Reshaping a minibinder for a Naegleria rhodanese domain

A surface rich in lysine and arginine poses an awkward chemical problem: the charged tips are comfortable in water, while the carbon stems beneath them are greasy. This site on a rhodanese domain-containing protein from Naegleria mixes such residues with glutamates and small nonpolar patches, and a binder must accommodate them together.

Target sequence: MFKFIEKSTLAQLITEQTDEARSYLLIDCREPHEFSSTELPHLPTALNIPLKCITSNFSELTSTQFLSQYGLEKPCHHDPIIIYCRSGARAQKAAQEMIDLGYENVYVYKGSANEWWGKV

Starting 65-residue minibinder: LSEQDELTEEEKERMVRNFMEDYEEDMRYAENHPEEREDYEEDHEWLRKNYPEEHERYMREKRRQ

Structure prediction before any mutation:
């Protein structure tokens, strides 16, 4: 079962992130044209893995292929994974897909990009 | 981590409103990107199924405008 986290929690994680270690994986599950948007930019530290690609990327890519494609290690089942989108709805779908694949620590940033950048 | 199992009622209303406003923009974008239209429609149907009261309330408010 995935859970929700709020802006202040995510901001603290981003602030505490160091170049030496990553304690979580942040997924922006929006479409690529949204991820590259100047009107609603992606969050710091985020990887773009569109909702429609979630299951395939986490079920079909080997750890080596995932690292080659994204520059970060494929998460283990216990690693924290935080997902956001524009409003939070798509992120809930993506989070359930991750749960169905056996990931144990999945979170949705409930306010997503709209909240992060002050639209709501 | 500070976490919660469910959105509050206010959070559900706000998320649904934001989704529906974004959906209108997404459907205009999809006019030139037909492969994405089905994805947006699936996301909308998911929202209706999972947040039916909030969706219905949005639609009633939309009709009054």
């Amino acid at each position: 079962m995935f859970k929700f986290i709020e802006k202040s929690t995510l901001a603290q994680l981003i602030t505490e992130q160091t170049d030496e270690a990553r304690s979580y994986l942040l997924i922006d599950c929006r479409e690529p044209h949204e991820f590259s948007s100047t009107e609603l930019p992606h969050l710091p530290t985020a990887l773009n893995i569109p909702l429609k690609c979630i299951t395939s990327n986490f079920s079909e890519l080997t750890s080596t292929q995932f690292l080659s494609q994204y520059g970060l290690e494929k998460p283990c089942h216990h690693d924290p994974i935080i997902i956001y989108c524009r409003s939070g709805a798509r992120a809930q779908k993506a989070a359930q897909e991750m749960i169905d694949l056996g990931y144990e620590n999945v979170y949705v940033y409930k306010g997503s990009a709209n909240e992060w950048w002050g639209k709501v | 981590l500070s976490e919660q199992d469910e959105l509050t009622e206010e959070e559900k209303e706000r998320m649904v409103r934001n989704f529906m406003e974004d959906y209108e923009e997404d459907m205009r974008y999809a006019e030139n990107h037909p492969e994405e239209r089905e994805d947006y429609e699936e996301d909308h149907e998911w929202l209706r199924k999972n947040y039916p009261e909030e969706h219905e309330r949005y639609m009633r408010e939309k009709r009054r405008q």

All structures and outcomes here were computed, and none was confirmed by experiment. Each step modified the best design so far, called the parent. Residues belong to the binder unless marked as the target's.

The first step combined L7→I and Y29→L. L7 had rested against target F4 and K110, and Y29 against target H33. The variant was flagged as probably far looser than the parent. It could not be placed reliably on the target, so a need for leucine's shape or tyrosine's ring was only a guess.

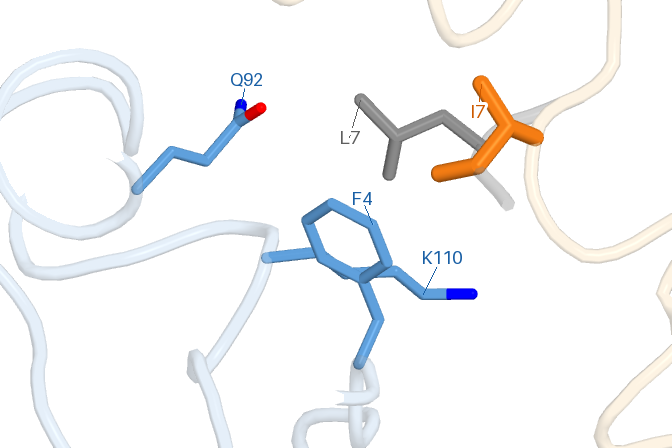
L7→I overlaid on the parent's pose, with the old side chain gray, the new one orange, and target F4, Q92 and K110 blue. Each close-up shows one of several predicted models, with close polar atoms joined by dashes; the text counts only contacts that most of the models share.

Next came D5→G and F19→L. D5, in the opening loop, had formed a salt bridge with target K3, while F19, in helix 1, covered target A89. Predicted affinity declined sharply. No dependable pose emerged, perhaps because glycine loosened the loop or leucine could not substitute for the ring.

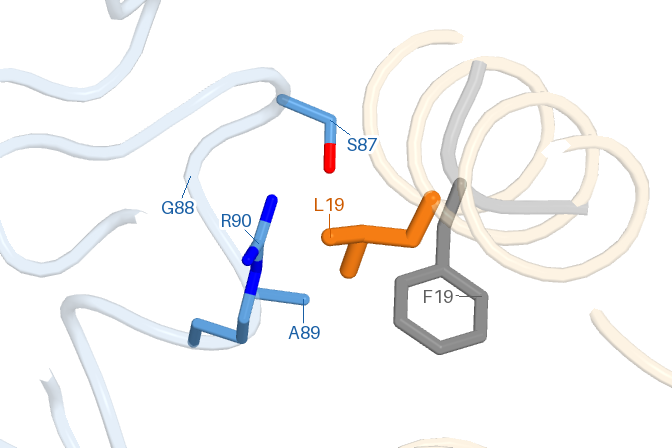
F19→L overlaid on the parent's pose, near target S87, G88, A89 and R90.

Step three paired Q4→E with D43→I. Q4 had hydrogen-bonded to target K110 and the backbone of target F4, and D43, in helix 2, had paired with target K93. The modelled effect was to strengthen binding, and this variant became the parent. E4 kept the backbone bond and gained a salt bridge to target K110, despite lying near acidic target E6. I43 packed against target R90 and K93, presumably along their carbon stems, and D26 picked up target R86. Either replacement could have supplied the benefit.

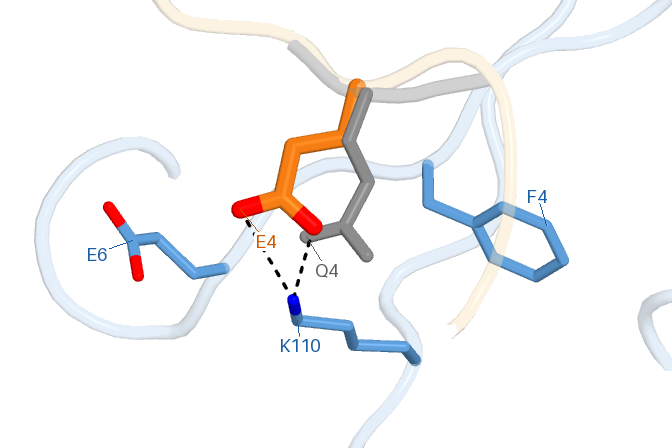
Q4→E with target F4, E6 and K110.

Step four made S2→P, E25→I and E36→Y. S2 had touched target T9, E25 had formed a salt bridge with target R86, and E36 had hydrogen-bonded to target H33 near target E31. Introducing them gave a large decline in predicted binding. P2 still met target T9, but I25 and Y36 found no steady partners, making the lost polar contacts plausible causes.

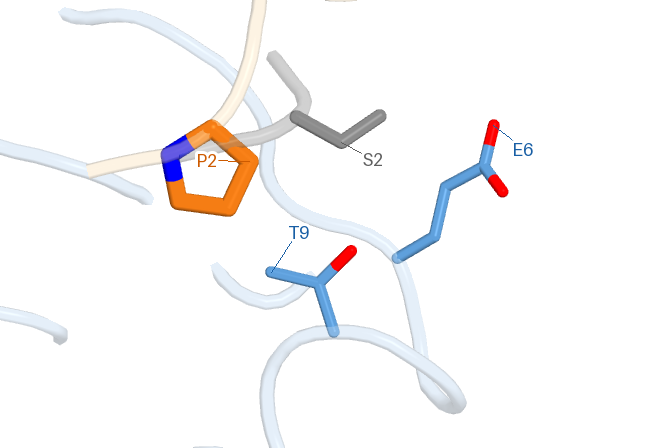
S2→P with target E6 and T9.

Step five joined R14→F, at a helix 1 position with no steady target contact, to E25→I, at a partner of target R86. The result was probably looser than the parent, by prediction. F14 reached target V120, but apparently this did not repay the missing salt bridge.

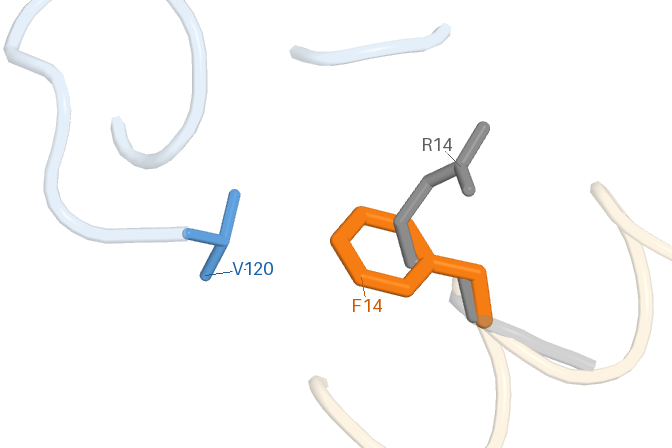
R14→F with target V120.

Step six tried N18→Q and E36→Y. N18 had leaned on target V120, and E36 had bonded to target H33 beside the like charge of target E31. Predicted affinity improved, and both replacements were carried forward. Q18 added a hydrogen bond to target N114, and Y36 lay against target E31 and H33, although D26 let go of target R86. Glutamine's longer reach or the removal of a repelling charge may have helped.

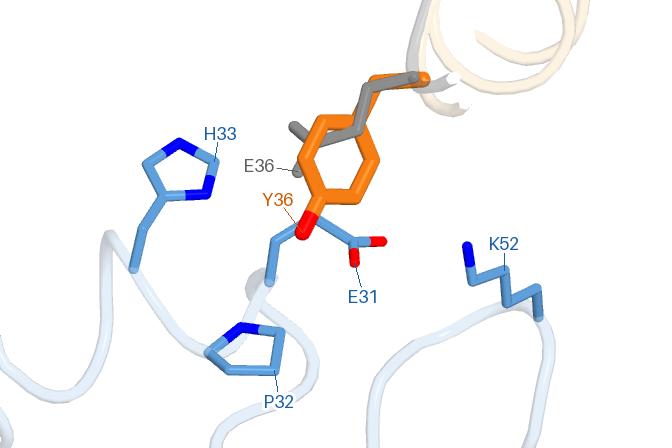
E36→Y with target E31, P32, H33 and K52.

Step seven combined D5→E and E25→I. In this parent D5 only grazed target K3 and F4, while E25 still held target R86. The computed effect was to weaken binding greatly. E5 settled against target K3, but I25 had no lasting contact, again pointing to the lost charge pair.

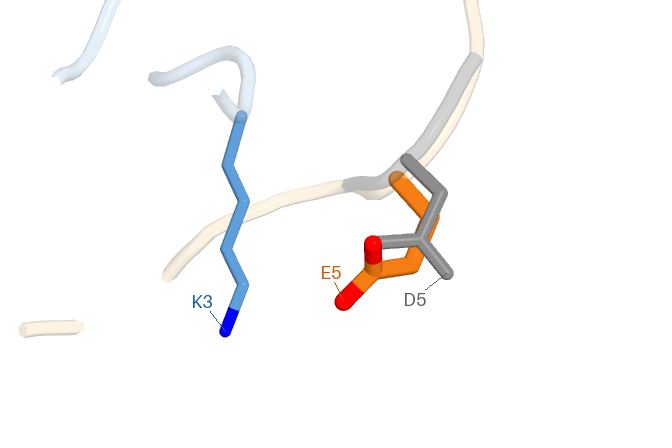
D5→E with target K3.

Step eight made E6→L, E11→D and F19→S. E6 had brushed target F4, E11 had paired with target K110, and F19 had covered target A89. Together they brought a steep fall in predicted binding. L6 and D11 preserved the earlier contacts, whereas S19 scarcely reached target S87 and A89. Losing the large nonpolar ring seemed the likeliest cause.

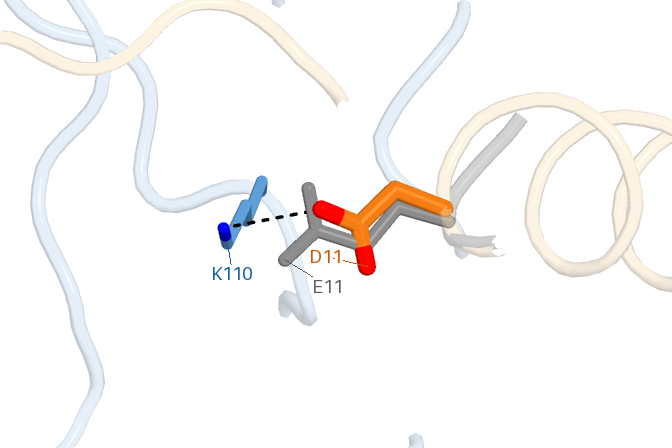
E11→D with target K110.

Step nine brought T8→S, E25→I and E56→D. Of the old residues, only E25 had a steady partner, target R86. The prediction marked this variant as probably looser than the parent. None of the new side chains engaged the target, and fresh salt bridges from D26 to target R86 and D5 to target K3 apparently fell short of compensating.

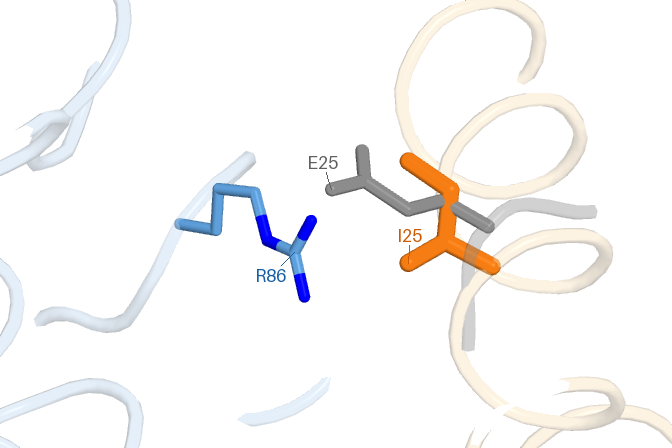
E25→I with target R86.

Step ten changed the opening loop with S2→P and D5→E. S2 had lightly touched target F4, I5 and T9, and D5 had skimmed target K3 and F4. Computed affinity declined. P2 packed against target T9, and E5 grazed target F2 and F4. These contacts did not explain the loss.

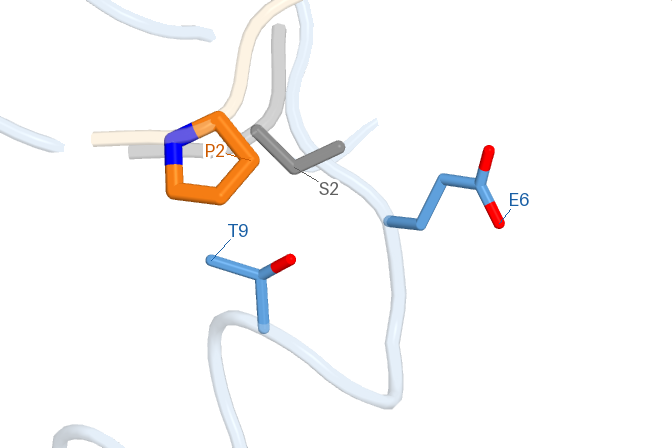
S2→P beside target E6 and T9.

Step eleven coupled E25→I, opposite target R86, with E54→Y, at a helix 3 position without steady target contact. The pair was predicted to weaken binding severely. Neither new residue engaged the target, and D26 again turned to target R86. Because position 54 lay outside the interface, E25 was the likelier loss.

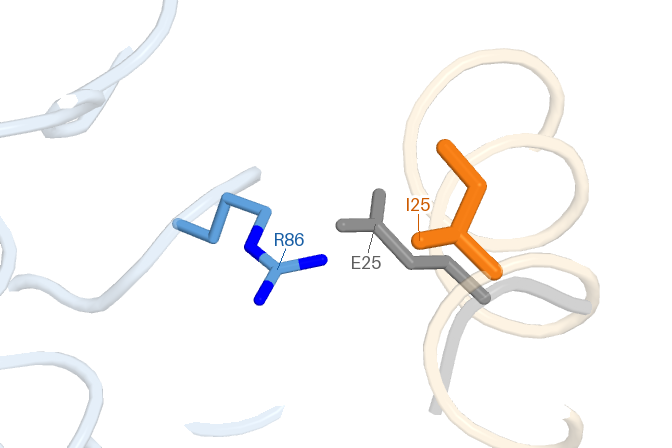
E25→I beside target R86.

Step twelve made the reversions Q18→N and Y36→E, plus D39→S. Q18 had contacted target N114 and V120, Y36 had covered target E31 and H33, and D39 had paired with target K52 near target E31. Introducing these gave essentially no shift in predicted binding, and the parent stayed. N18 kept only target V120, E36 regained its bond to target H33, and S39 lost the salt bridge. D26 also displaced E25 as a partner of target R86. Restoring one acid near target E31 while removing another may have balanced out.

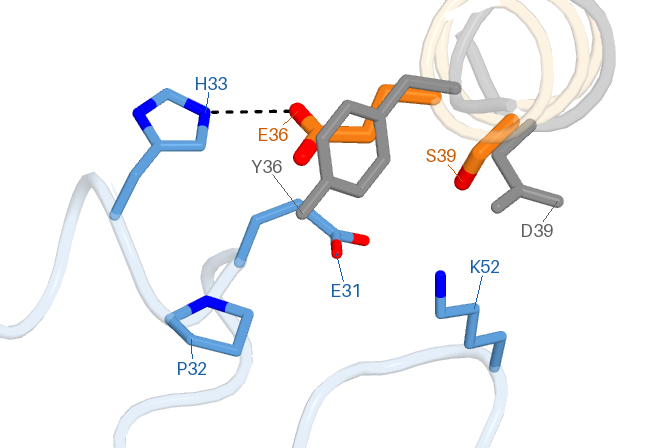
Y36→E and D39→S with target E31, P32, H33 and K52.

Step thirteen combined S2→P, where serine had brushed target F4, I5 and T9, with E25→I, where glutamate had held target R86. The model flagged it as probably much looser than the parent. P2 met target T9, I25 lacked a partner, and E3, Q18 and Y36 each lost some packing. A stiffer loop may have compounded the broken salt bridge.

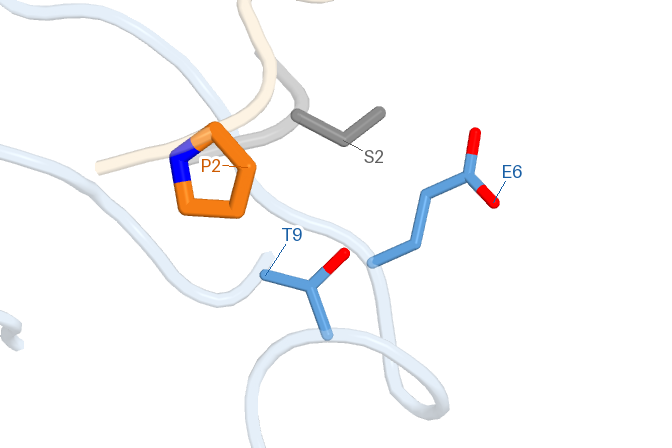
S2→P near target E6 and T9.

Step fourteen made M27→L, K49→E and P52→R, one in each helix, all at positions without steady target contact. Predicted affinity improved, giving a new parent. The new residues also stayed off the target, while D5 took over the salt bridge to target K3 from E3, and Q18 lost its bond to target N114. The contacts offered no clear explanation, though an effect on the binder's own fold was possible.

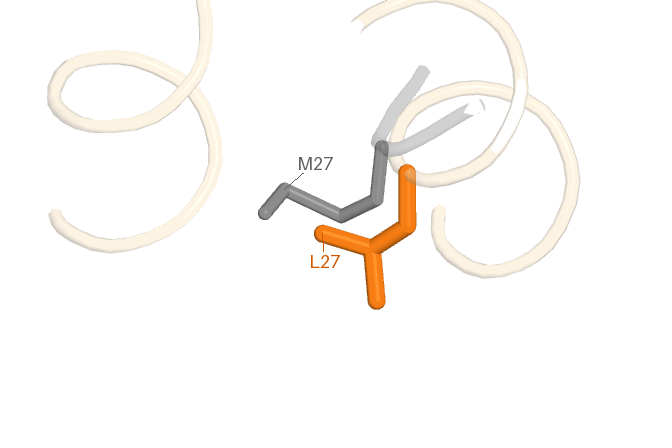
M27→L, with no target residue close enough to draw.

Step fifteen tried I43→A and Y51→E. I43 had lain against target R90 and K93, and Y51 had both packed and hydrogen-bonded with target Q92. The modelled effect was to weaken binding drastically. No trustworthy pose remained, possibly because both replacements removed nonpolar surface facing the same target helix.

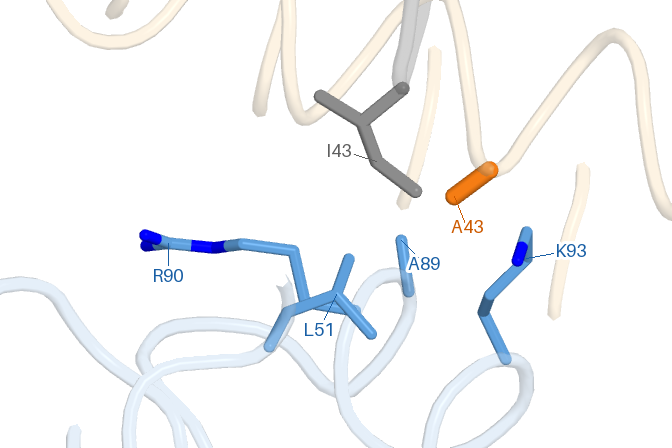
I43→A with target L51, A89, R90 and K93.

Step sixteen paired E3→I with F19→L. E3 had touched target K3 and hydrogen-bonded to target Y107, and F19 had sat on target A89. Introducing them produced a large drop in predicted binding. I3 kept the packing without the hydrogen bond. L19 touched target S87, G88 and A89, but E11 lost target K110 and M15 lost target A89, suggesting that helix 1 had shifted unfavorably.

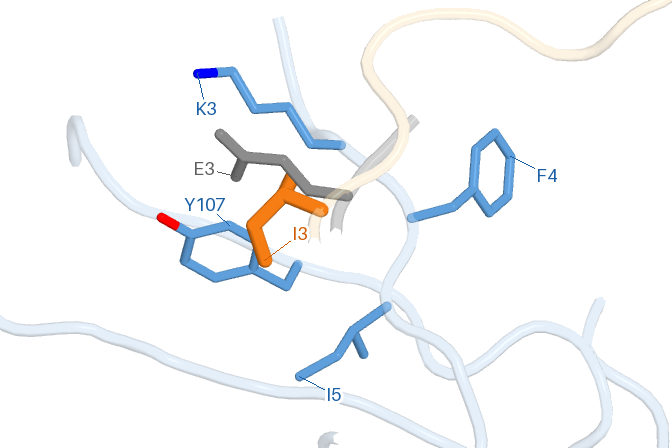
E3→I with target K3, F4, I5 and Y107.

Step seventeen made D22→Q, Y40→N and W46→Y. D22 had bonded to target R86 and N114, Y40 had grazed target H33, and W46 had spanned target A89, Q92 and K93. The prediction was that it would probably bind far more loosely than the parent. Its placement was uncertain, leaving the lost charge and smaller ring as suspects only.

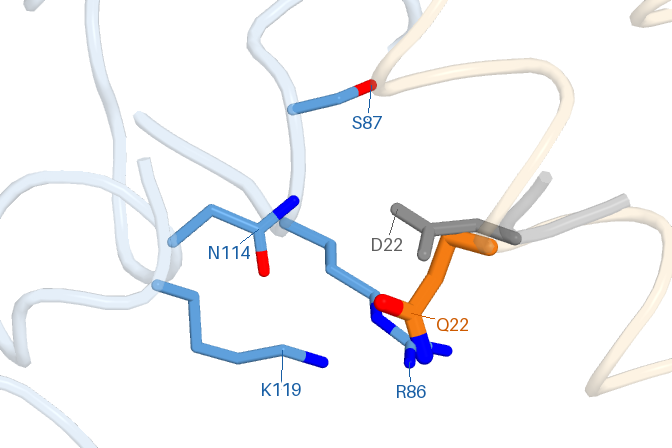
D22→Q overlaid on the parent's pose, near target R86, S87, N114 and K119.

The best design came from step fourteen and was predicted to bind far better than the start. It carried Q4→E, N18→Q, M27→L, E36→Y, D43→I, K49→E and P52→R.

Final sequence: LSEEDELTEEEKERMVRQFMEDYEEDLRYAENHPEYREDYEEIHEWLRENYREEHERYMREKRRQ

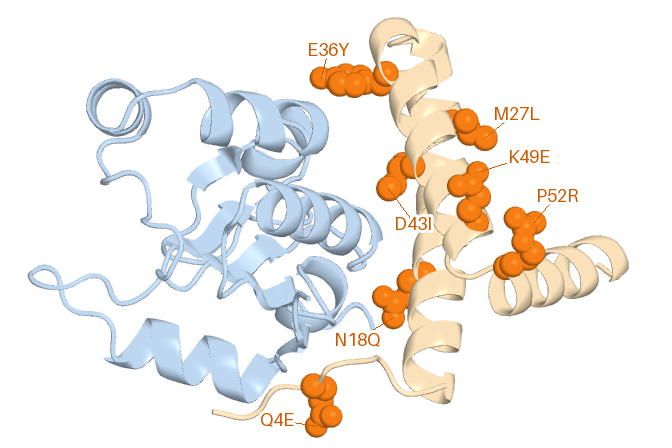
The final complex, with the target pale blue, the binder pale orange, and side chains that differ from the start as orange spheres.

Since no replacement was tested alone, the preferences at individual positions remained inferences. The predictions favored acids facing the target's basic tips: D22 and E25 at target R86, supported by D26, with further acids at position 11 for target K110 and position 5 for target K3. The opening loop held target F4 through L7 and the backbone of E4, and target Y107 through E3.

The predictions also favored bulky nonpolar residues around target A89, namely M15, F19 and W46, with I43 against target R90 and K93, and tyrosines at target H33 and Q92. They disfavored variants that put isoleucine at position 25 or proline at position 2, gave up the ring of F19, or shrank the side chains covering the target helix from A89 to K93.